# Designing a minibinder for a Vibrionaceae phosphotransferase

The target is a phosphotransferase from Vibrionaceae.

Target sequence: MNNSVLRRVKQQRDYLASSEATHSHTPLTSRQLIHGDFHHFNVFFDSNRTVSDVIDWDLVQNMPPAYELARACMYMFDLELHRSLALLKGYMSVKPLSRLELNDGAKAWAVYADHHVWALEEVFLKNNTAAQKFIPQRDFVPFMEQWSQIESVLF

Starting binder: MKRRRKDDFDDDVLVAALLELASSKNPRRRRLFALALGAPEGDDLTKESVKREGRAFNEESRS

Predicted complex (target, then binder):
Amino acid sequence: MNNSVLRRVKQQRDYLASSEATHSHTPLTSRQLIHGDFHHFNVFFDSNRTVSDVIDWDLVQNMPPAYELARACMYMFDLELHRSLALLKGYMSVKPLSRLELNDGAKAWAVYADHHVWALEEVFLKNNTAAQKFIPQRDFVPFMEQWSQIESVLF
Amino acid sequence: MKRRRKDDFDDDVLVAALLELASSKNPRRRRLFALALGAPEGDDLTKESVKREGRAFNEESRS
């Protein structure tokens, strides 16, 4: 096992053990029906590069919209600042969100994001060595630390 | 089939397409953005009504 992977695993484990808040978050802001699984694999485009379909509506659930936005920015953009800001500003042109609402919904997602270990499980528990390329080589950074960077620029 | 997944495009094209949906002059397209990213408005919204509306958009876009 790569020393950088071992360091990342220890950092993630230590963070998750540091408080009970890392294991759950009850949203404090208004919930509404969200798609529940919005990301680029569920979006189709026509020949004019416009959205033609959004699929997989089976996971519709009641959550703050910032939960889905945070999840989408992570999966689609790896929290890259420019693209994340563009999506958030586009959403807010339809429905304004306060900094409190963005923070609260993102915390609900952060619980899942900070427990994201599927590649480690595939490689080390299931012996799926093909998944090794999906293990991040960078240090573990809690989701809310990354998200606060986006919030500070947006507000 | 006329529809394509994002894998044929880079992230900038994806962002531009989502922003076009959000700012579209077509109120149905703006409604799709709201449904997909969690801002649907209306009385009597349920999980089933949101699923039905999202699926109906797909059918209309193919006609």
């Amino acid at each position: 096992m790569n020393n950088s992977v071992l360091r990342r695993v220890k950092q993630q484990r230590d963070y998750l053990a540091s408080s009970e808040a890392t294991h759950s978050h009850t949203p404090l802001t208004s919930r509404q029906l969200i798609h529940g699984d919005f990301h680029h694999f569920n979006v189709f485009f026509d020949s004019n590069r416009t959205v033609s379909d959004v699929i997989d509506w089976d996971l519709v659930q009641n959550m703050p919209p910032a939960y889905e936005l945070a999840r989408a920015c992570m999966y689609m953009f790896d929290l890259e600042l420019h693209r994340s800001l563009a999506l958030l500003k586009g959403y807010m042109s339809v429905k304004p969100l306060s900094r409190l609402e963005l923070n609260d919904g993102a915390k609900a997602w952060a619980v899942y994001a900070d427990h994201h270990v599927w590649a480690l499980e595939e490689v080390f528990l299931k012996n799926n060595t093909a998944a090794q390329k999906f293990i991040p080589q960078r240090d573990f950074v809690p989701f809310m630390e990354q998200w606060s960077q986006i919030e500070s620029v947006l507000f | 089939m006329k529809r394509r997944r994002k894998d044929d495009f880079d992230d900038d094209v994806l962002v531009a397409a989502l922003l076009e949906l959000a700012s579209s002059k077509n109120p149905r397209r703006r409604r799709l953005f709201a449904l997909a990213l969690g801002a649907p408005e209306g009385d009597d919204l349920t999980k089933e009504s949101v699923k039905r509306e999202g699926r109906a958009f797909n059918e209309e876009s193919r006609s």

Every structure and every effect on binding described here comes from computation, not from measurement.

## Trial 1

What does L37M+L45F+K51L+G54Y do to the starting binder? Predicted affinity is far lower. Originally, binder Leu37 sits against target Phe38, Leu69 and Tyr91, and binder Lys51 against target Trp57, Asp58 and Val60. Losing a positive charge beside an aspartate, or adding a ring where glycine was, could hurt, but the variant cannot be placed reliably enough to tell.

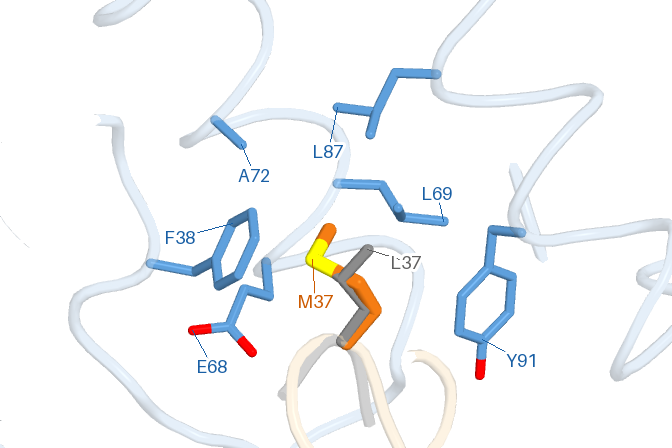
L37M near target Phe38, Leu69 and Tyr91, with the old side chain gray, the new one orange and target residues blue. Dashes in these pictures mark polar contacts in a single prediction; the text goes by what most predictions agree on, which may be fewer bonds.

## Trial 2

How does L18A+A36V+S61P fare? It scores far below the start, with no dependable bound structure. Binder Leu18 and Ala36 both meet target Phe38, so shrinking one and enlarging the other may spoil the fit around that ring. Proline may also distort the binder's third helix, where Ser61 hydrogen-bonds to the backbone of target Ser52.

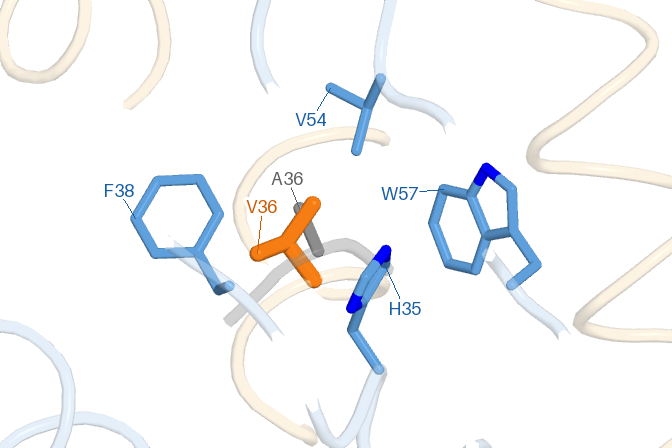
A36V beside target His35, Phe38, Val54 and Trp57.

## Trial 3

Would R3M+D12N+F33V+F57R help or hurt? The set is predicted to weaken binding greatly. Binder Asp12 forms a salt bridge with target Arg83, which neutral asparagine cannot reproduce. Binder Phe33 covers target Gly90, Tyr91 and Val94, probably more surface than valine can reach. Either loss could matter, though the new arrangement is uncertain.

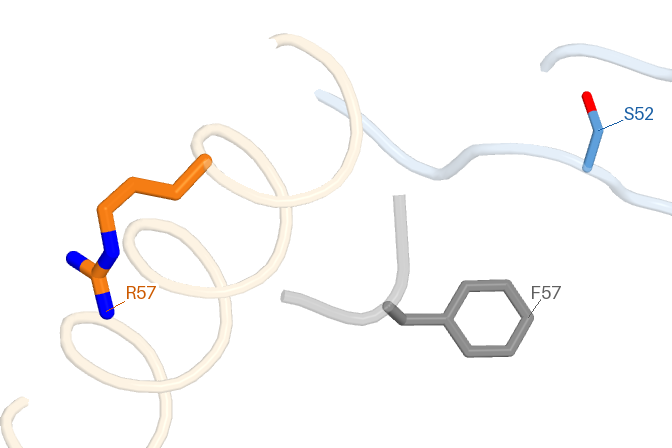
F57R near target Ser52, with the variant overlaid on the earlier pose.

## Trial 4

What about D12Y+L37V+K51H? This variant also falls far below the start and has no clear placement. It removes the charge that pairs with target Arg83, shortens the side chain facing target Phe38 and replaces the lysine beside target Asp58. The drop cannot be assigned to any one of these.

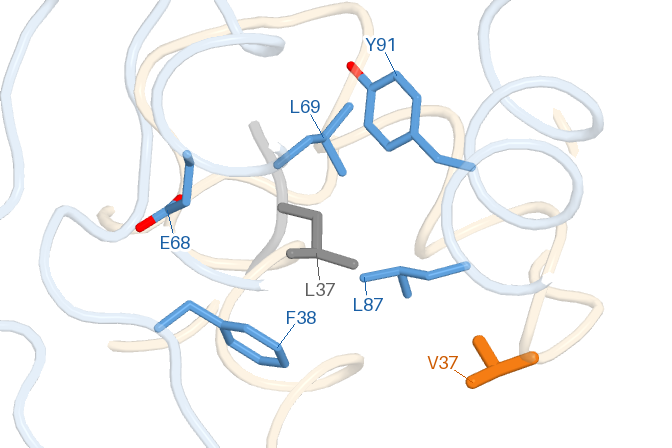
L37V overlaid on the earlier pose, among target Phe38, Leu69 and Tyr91.

## Trial 5

Where does S23R+A34L+L37V+N58R land? It scores above the start and becomes the best design so far. In the binder's second helix, Leu34 rests against target Val94 and Lys95, whereas alanine only grazed Val94. Binder Val37 keeps leucine's partners, which suggests that trial 4 suffered from its other mutations or their combination.

Binder Arg23 only brushes the target, and Arg58 gives up asparagine's hydrogen bond to the backbone of target Val54. Nearby, binder Gly38 loses its backbone hydrogen bonds, while Glu41 gains a salt bridge with target Lys95. Better coverage around that lysine may outweigh the losses, but no mutation is isolated, and all four carry forward.

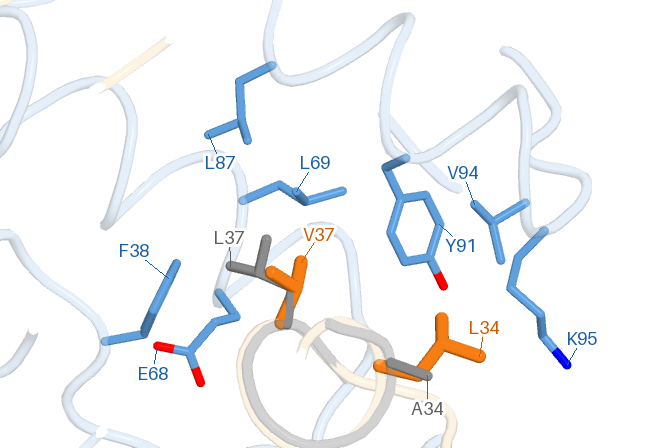
L37V and A34L with target Phe38, Leu69, Tyr91, Val94 and Lys95.

## Trial 6

On this new background, what follows from K6I+D11E+A22Q+L35T? Predicted affinity drops sharply, and no reliable complex emerges. Binder Leu35 lies against target Trp57, and threonine offers less nonpolar surface and suits a helix less well. Glutamine might also crowd target Gly90 and Val94, which binder Ala22 just reaches.

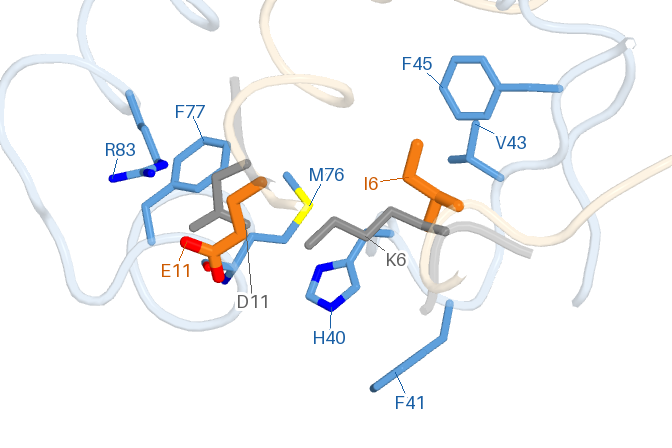
K6I and D11E near target His40, Phe45, Phe77 and Arg83.

## Trial 7

Which way does F33V+V37S+K47Y+E59Q move the design? It scores far below the best design so far. Binder Phe33 and Val37 together cover a hydrophobic patch of target Phe38, Leu69, Leu87 and Tyr91. A smaller residue at one position and a polar one at the other plausibly leave it poorly covered, although there is no trustworthy structure to check.

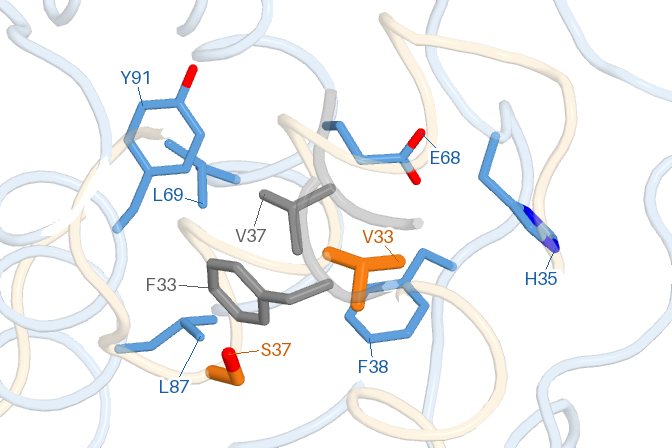
V37S and F33V overlaid on the earlier pose, facing target Phe38, Leu69, Leu87 and Tyr91.

## Trial 8

What should we expect of V15F+L35K+K47E+G54S? Binding is predicted to be much weaker, with the binder's position unresolved. Binder Val15, in the first helix, meets target Phe77 and Arg83, where a phenyl ring may not fit. The set also swaps the leucine on target Trp57 for a charged residue.

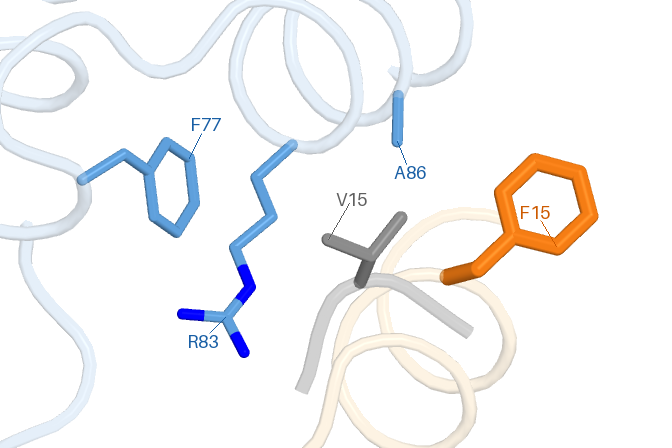
V15F beside target Phe77, Arg83 and Ala86.

## Trial 9

And V15A by itself? It is predicted to strengthen binding and is kept. Alanine still touches target Phe77 and Arg83. Binder Ala22 and Phe33 now settle against target Gly90, while binder Leu19 eases away from target Ala86. The gain belongs to this one mutation, perhaps because a small, helix-favoring residue lets the binder seat better.

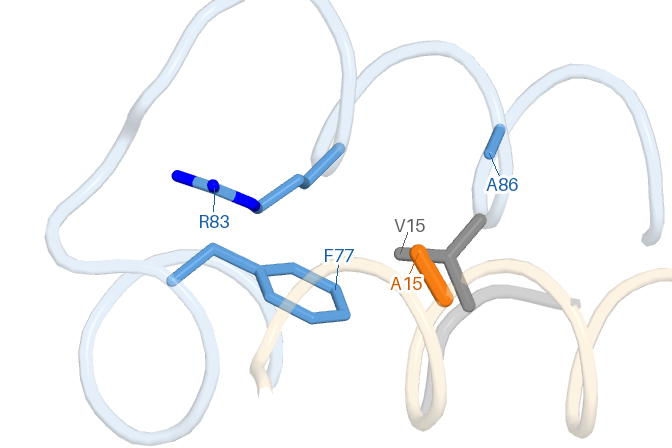
V15A beside target Phe77, Arg83 and Ala86.

## Trial 10

How does D12Q+R23H+A36T+F57H compare? Its predicted affinity is far lower, and its binding geometry is unclear. Once again the acidic partner of target Arg83 is gone. In addition, binder Ala36 sits on target Phe38 and shares a backbone hydrogen bond with target His35, a close approach that branched threonine could obstruct.

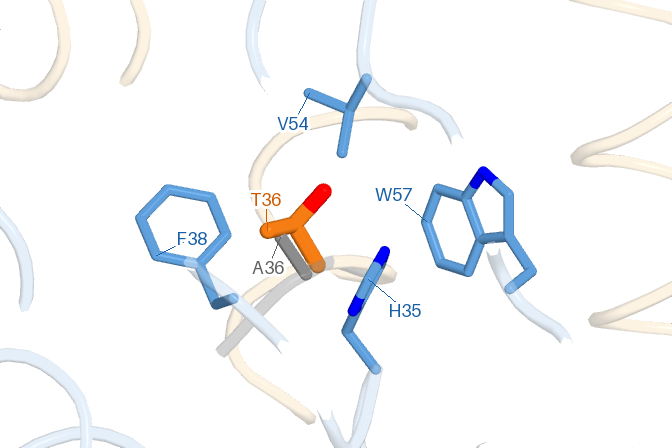
A36T among target His35, Phe38, Val54 and Trp57.

## Trial 11

What happens with A15F+A36Y+T46Y+G54M? The variant scores far below the best design so far and finds no convincing fit. Every mutation adds bulk. Binder Ala15 and Ala36 already reach target Phe77 and Phe38, respectively, and binder Gly54 skims target Trp57, so crowding is a reasonable guess.

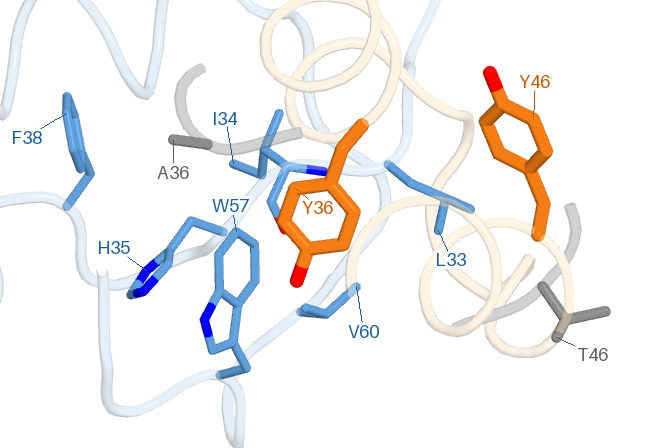
A36Y and T46Y overlaid on the earlier pose, near target Leu33, His35, Phe38 and Trp57.

## Trial 12

Does R58L alone make a difference? Yes, it is predicted to weaken binding severely. Binder Arg58, in the third helix, lies against target Asp53, as the original asparagine did. Both are polar, so this acidic spot may tolerate a hydrophobic neighbor poorly. The leucine variant cannot be positioned with confidence, and so modest a contact does not fully explain the size of the drop.

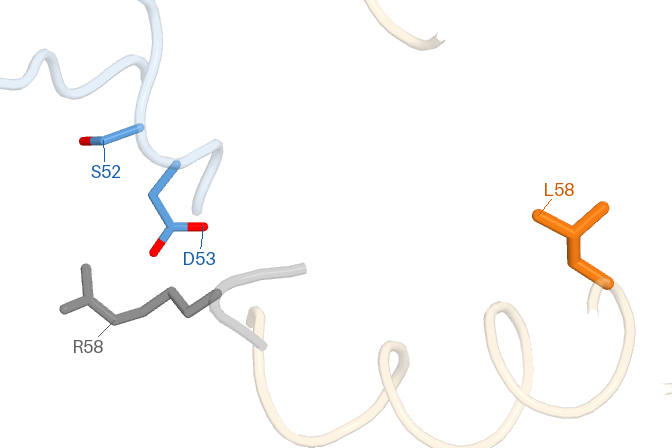
R58L overlaid on the earlier pose, next to target Ser52 and Asp53.

## Trial 13

What is the effect of R4V+A36E+G38D? Predicted affinity is much lower, without a credible bound arrangement. Glutamate would bring bulk and charge to the snug contact between binder Ala36 and target Phe38. Replacing binder Gly38 may also strain the loop that passes target Gln32 and Tyr91, while valine removes an arginine that lightly touches target His40.

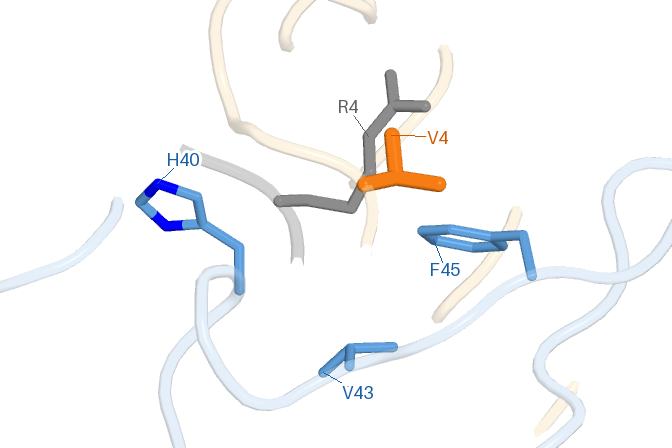
R4V near target His40, Val43 and Phe45.

## Trial 14

How about R3S+L19E+L45F+K47V? It scores far below the best design so far. Binder Lys47 rests on target Val60, but the other three positions make only glancing contact. With no reliable model of the variant, the contacts leave this large loss unexplained.

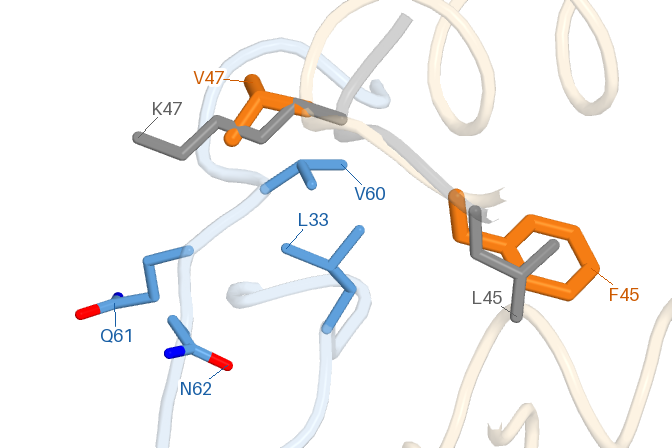
K47V and L45F with target Leu33, Val60, Gln61 and Asn62.

## Trial 15

What does K6A do on its own? Predicted affinity is essentially unchanged, so the mutation is not adopted. Binder Lys6 leans on target His40, whereas alanine lies against target Val43 and Phe45 and forms a backbone hydrogen bond with Val43. Binder Arg4 also bonds to the backbone of target Phe45, and binder Arg3 gains a salt bridge with target Asp53. The cost of ordering a flexible loop may offset these additions.

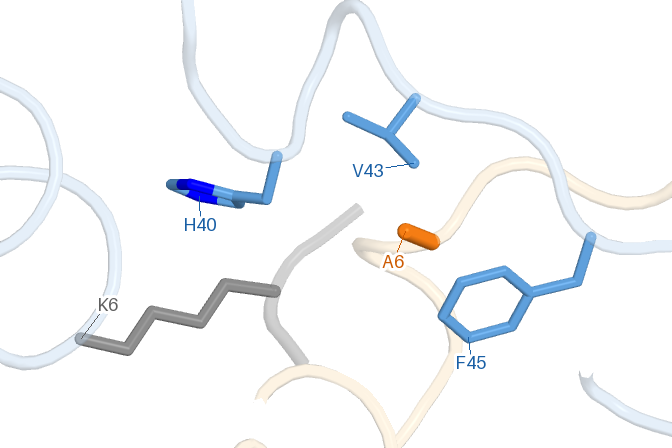
K6A near target His40, Val43 and Phe45, with the old binder overlaid on the new pose.

## Trial 16

What if that mutation comes as part of K6A+D11R+S61N? The combination scores above the best design so far and replaces it. The binder's opening loop again lies along target Val43 and Phe45. Binder Asp11 had touched target Phe77 and Arg83, and the longer arginine stays against Arg83 while hydrogen-bonding to target His40 and the backbone of Met76. Position 61 has no steady contact before or after.

Since K6A alone is neutral, D11R is the likeliest contributor, but it is not tested separately and may depend on the rearranged loop.

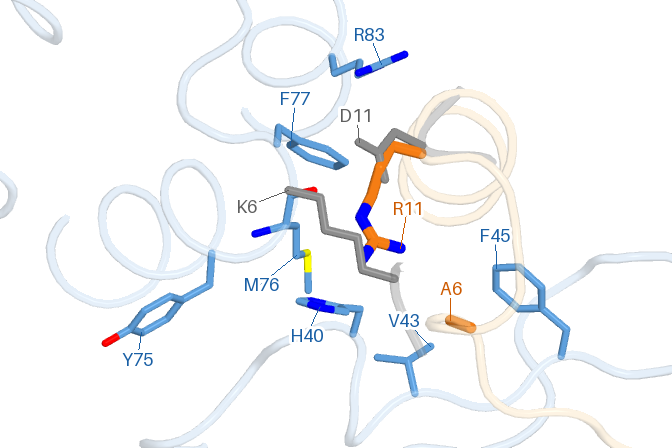
D11R and K6A with target His40, Val43, Phe45, Met76 and Arg83.

## Trial 17

How does the design respond to L21F? Binding is predicted to weaken, so leucine stays. Binder Leu21 touches target Val51, and phenylalanine extends to target Phe38 and Val54 as well. However, binder Leu18 loses target Phe38 and Leu87 and meets Phe77 instead. The ring appears to win its contacts by displacing a well-placed neighbor.

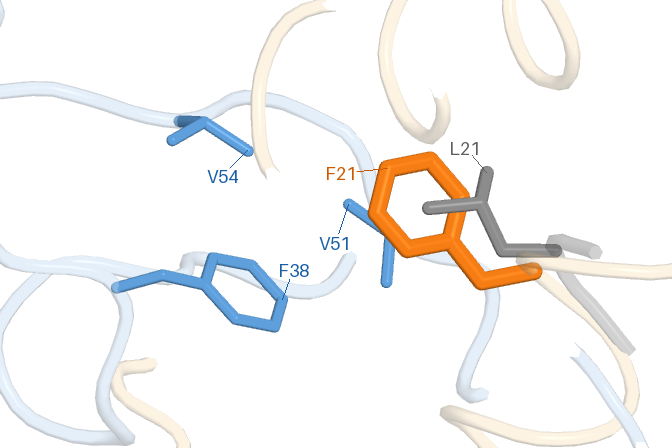
L21F among target Phe38, Val51 and Val54.

## Trial 18

What comes of R52A? It scores about level with the best design so far and is not carried forward. Neither arginine nor alanine at this third-helix position holds a steady contact with the target, which fits the outcome. Binder Leu34 loses its contact with target Tyr91 at no evident cost.

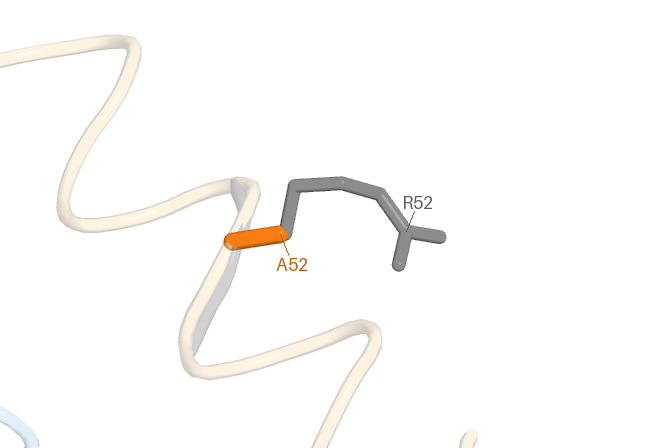
R52A, with no target residue close enough to be drawn.

## The resulting design

The best design overall comes from trial 16. It carries K6A+D11R+V15A+S23R+A34L+L37V+N58R+S61N, scores far above the start and has a confidently predicted interface.

Final sequence: MKRRRADDFDRDVLAAALLELARSKNPRRRRLFLLAVGAPEGDDLTKESVKREGRAFREENRS

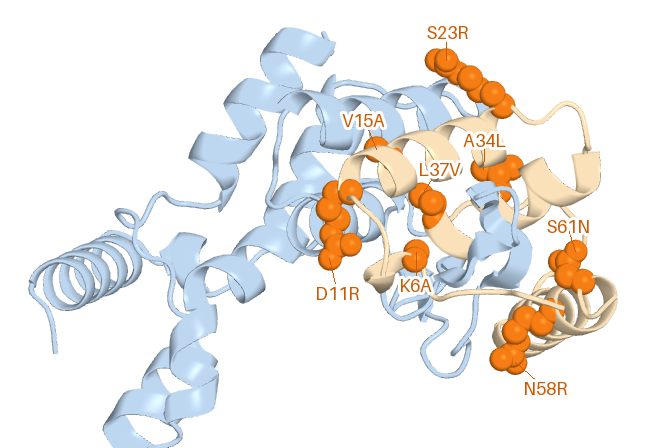
The whole final complex, with the target pale blue, the binder pale orange and side chains that differ from the start as orange spheres.

## What does this target want from a binder?

The predictions favor a closely fitted hydrophobic core. Binder Leu14, Leu18, Phe33 and Val37 cover the surface around target Phe38, Met76, Leu87 and Tyr91. Binder Leu32 and Leu35 meet target Trp57, and binder Leu34 extends the packing to target Val94 and Lys95. Size matters here: alanine scores above valine at binder position 15, and leucine above phenylalanine at 21.

Around that core, the predictions favor polar partners: binder Asp12 for target Arg83, binder Arg11 for target His40, binder Glu41 for target Lys95, and a polar residue at binder position 58 beside target Asp53.

They argue against leucine at 58 and extra bulk at 15 or 21. They also disfavor enlarging binder Ala36 or Gly54, shrinking Phe33, making Leu35 polar or removing the charge of Asp12, though that evidence comes only from combined mutations. Added contacts alone do not ensure higher predicted affinity, especially when they disturb packing that is already in place.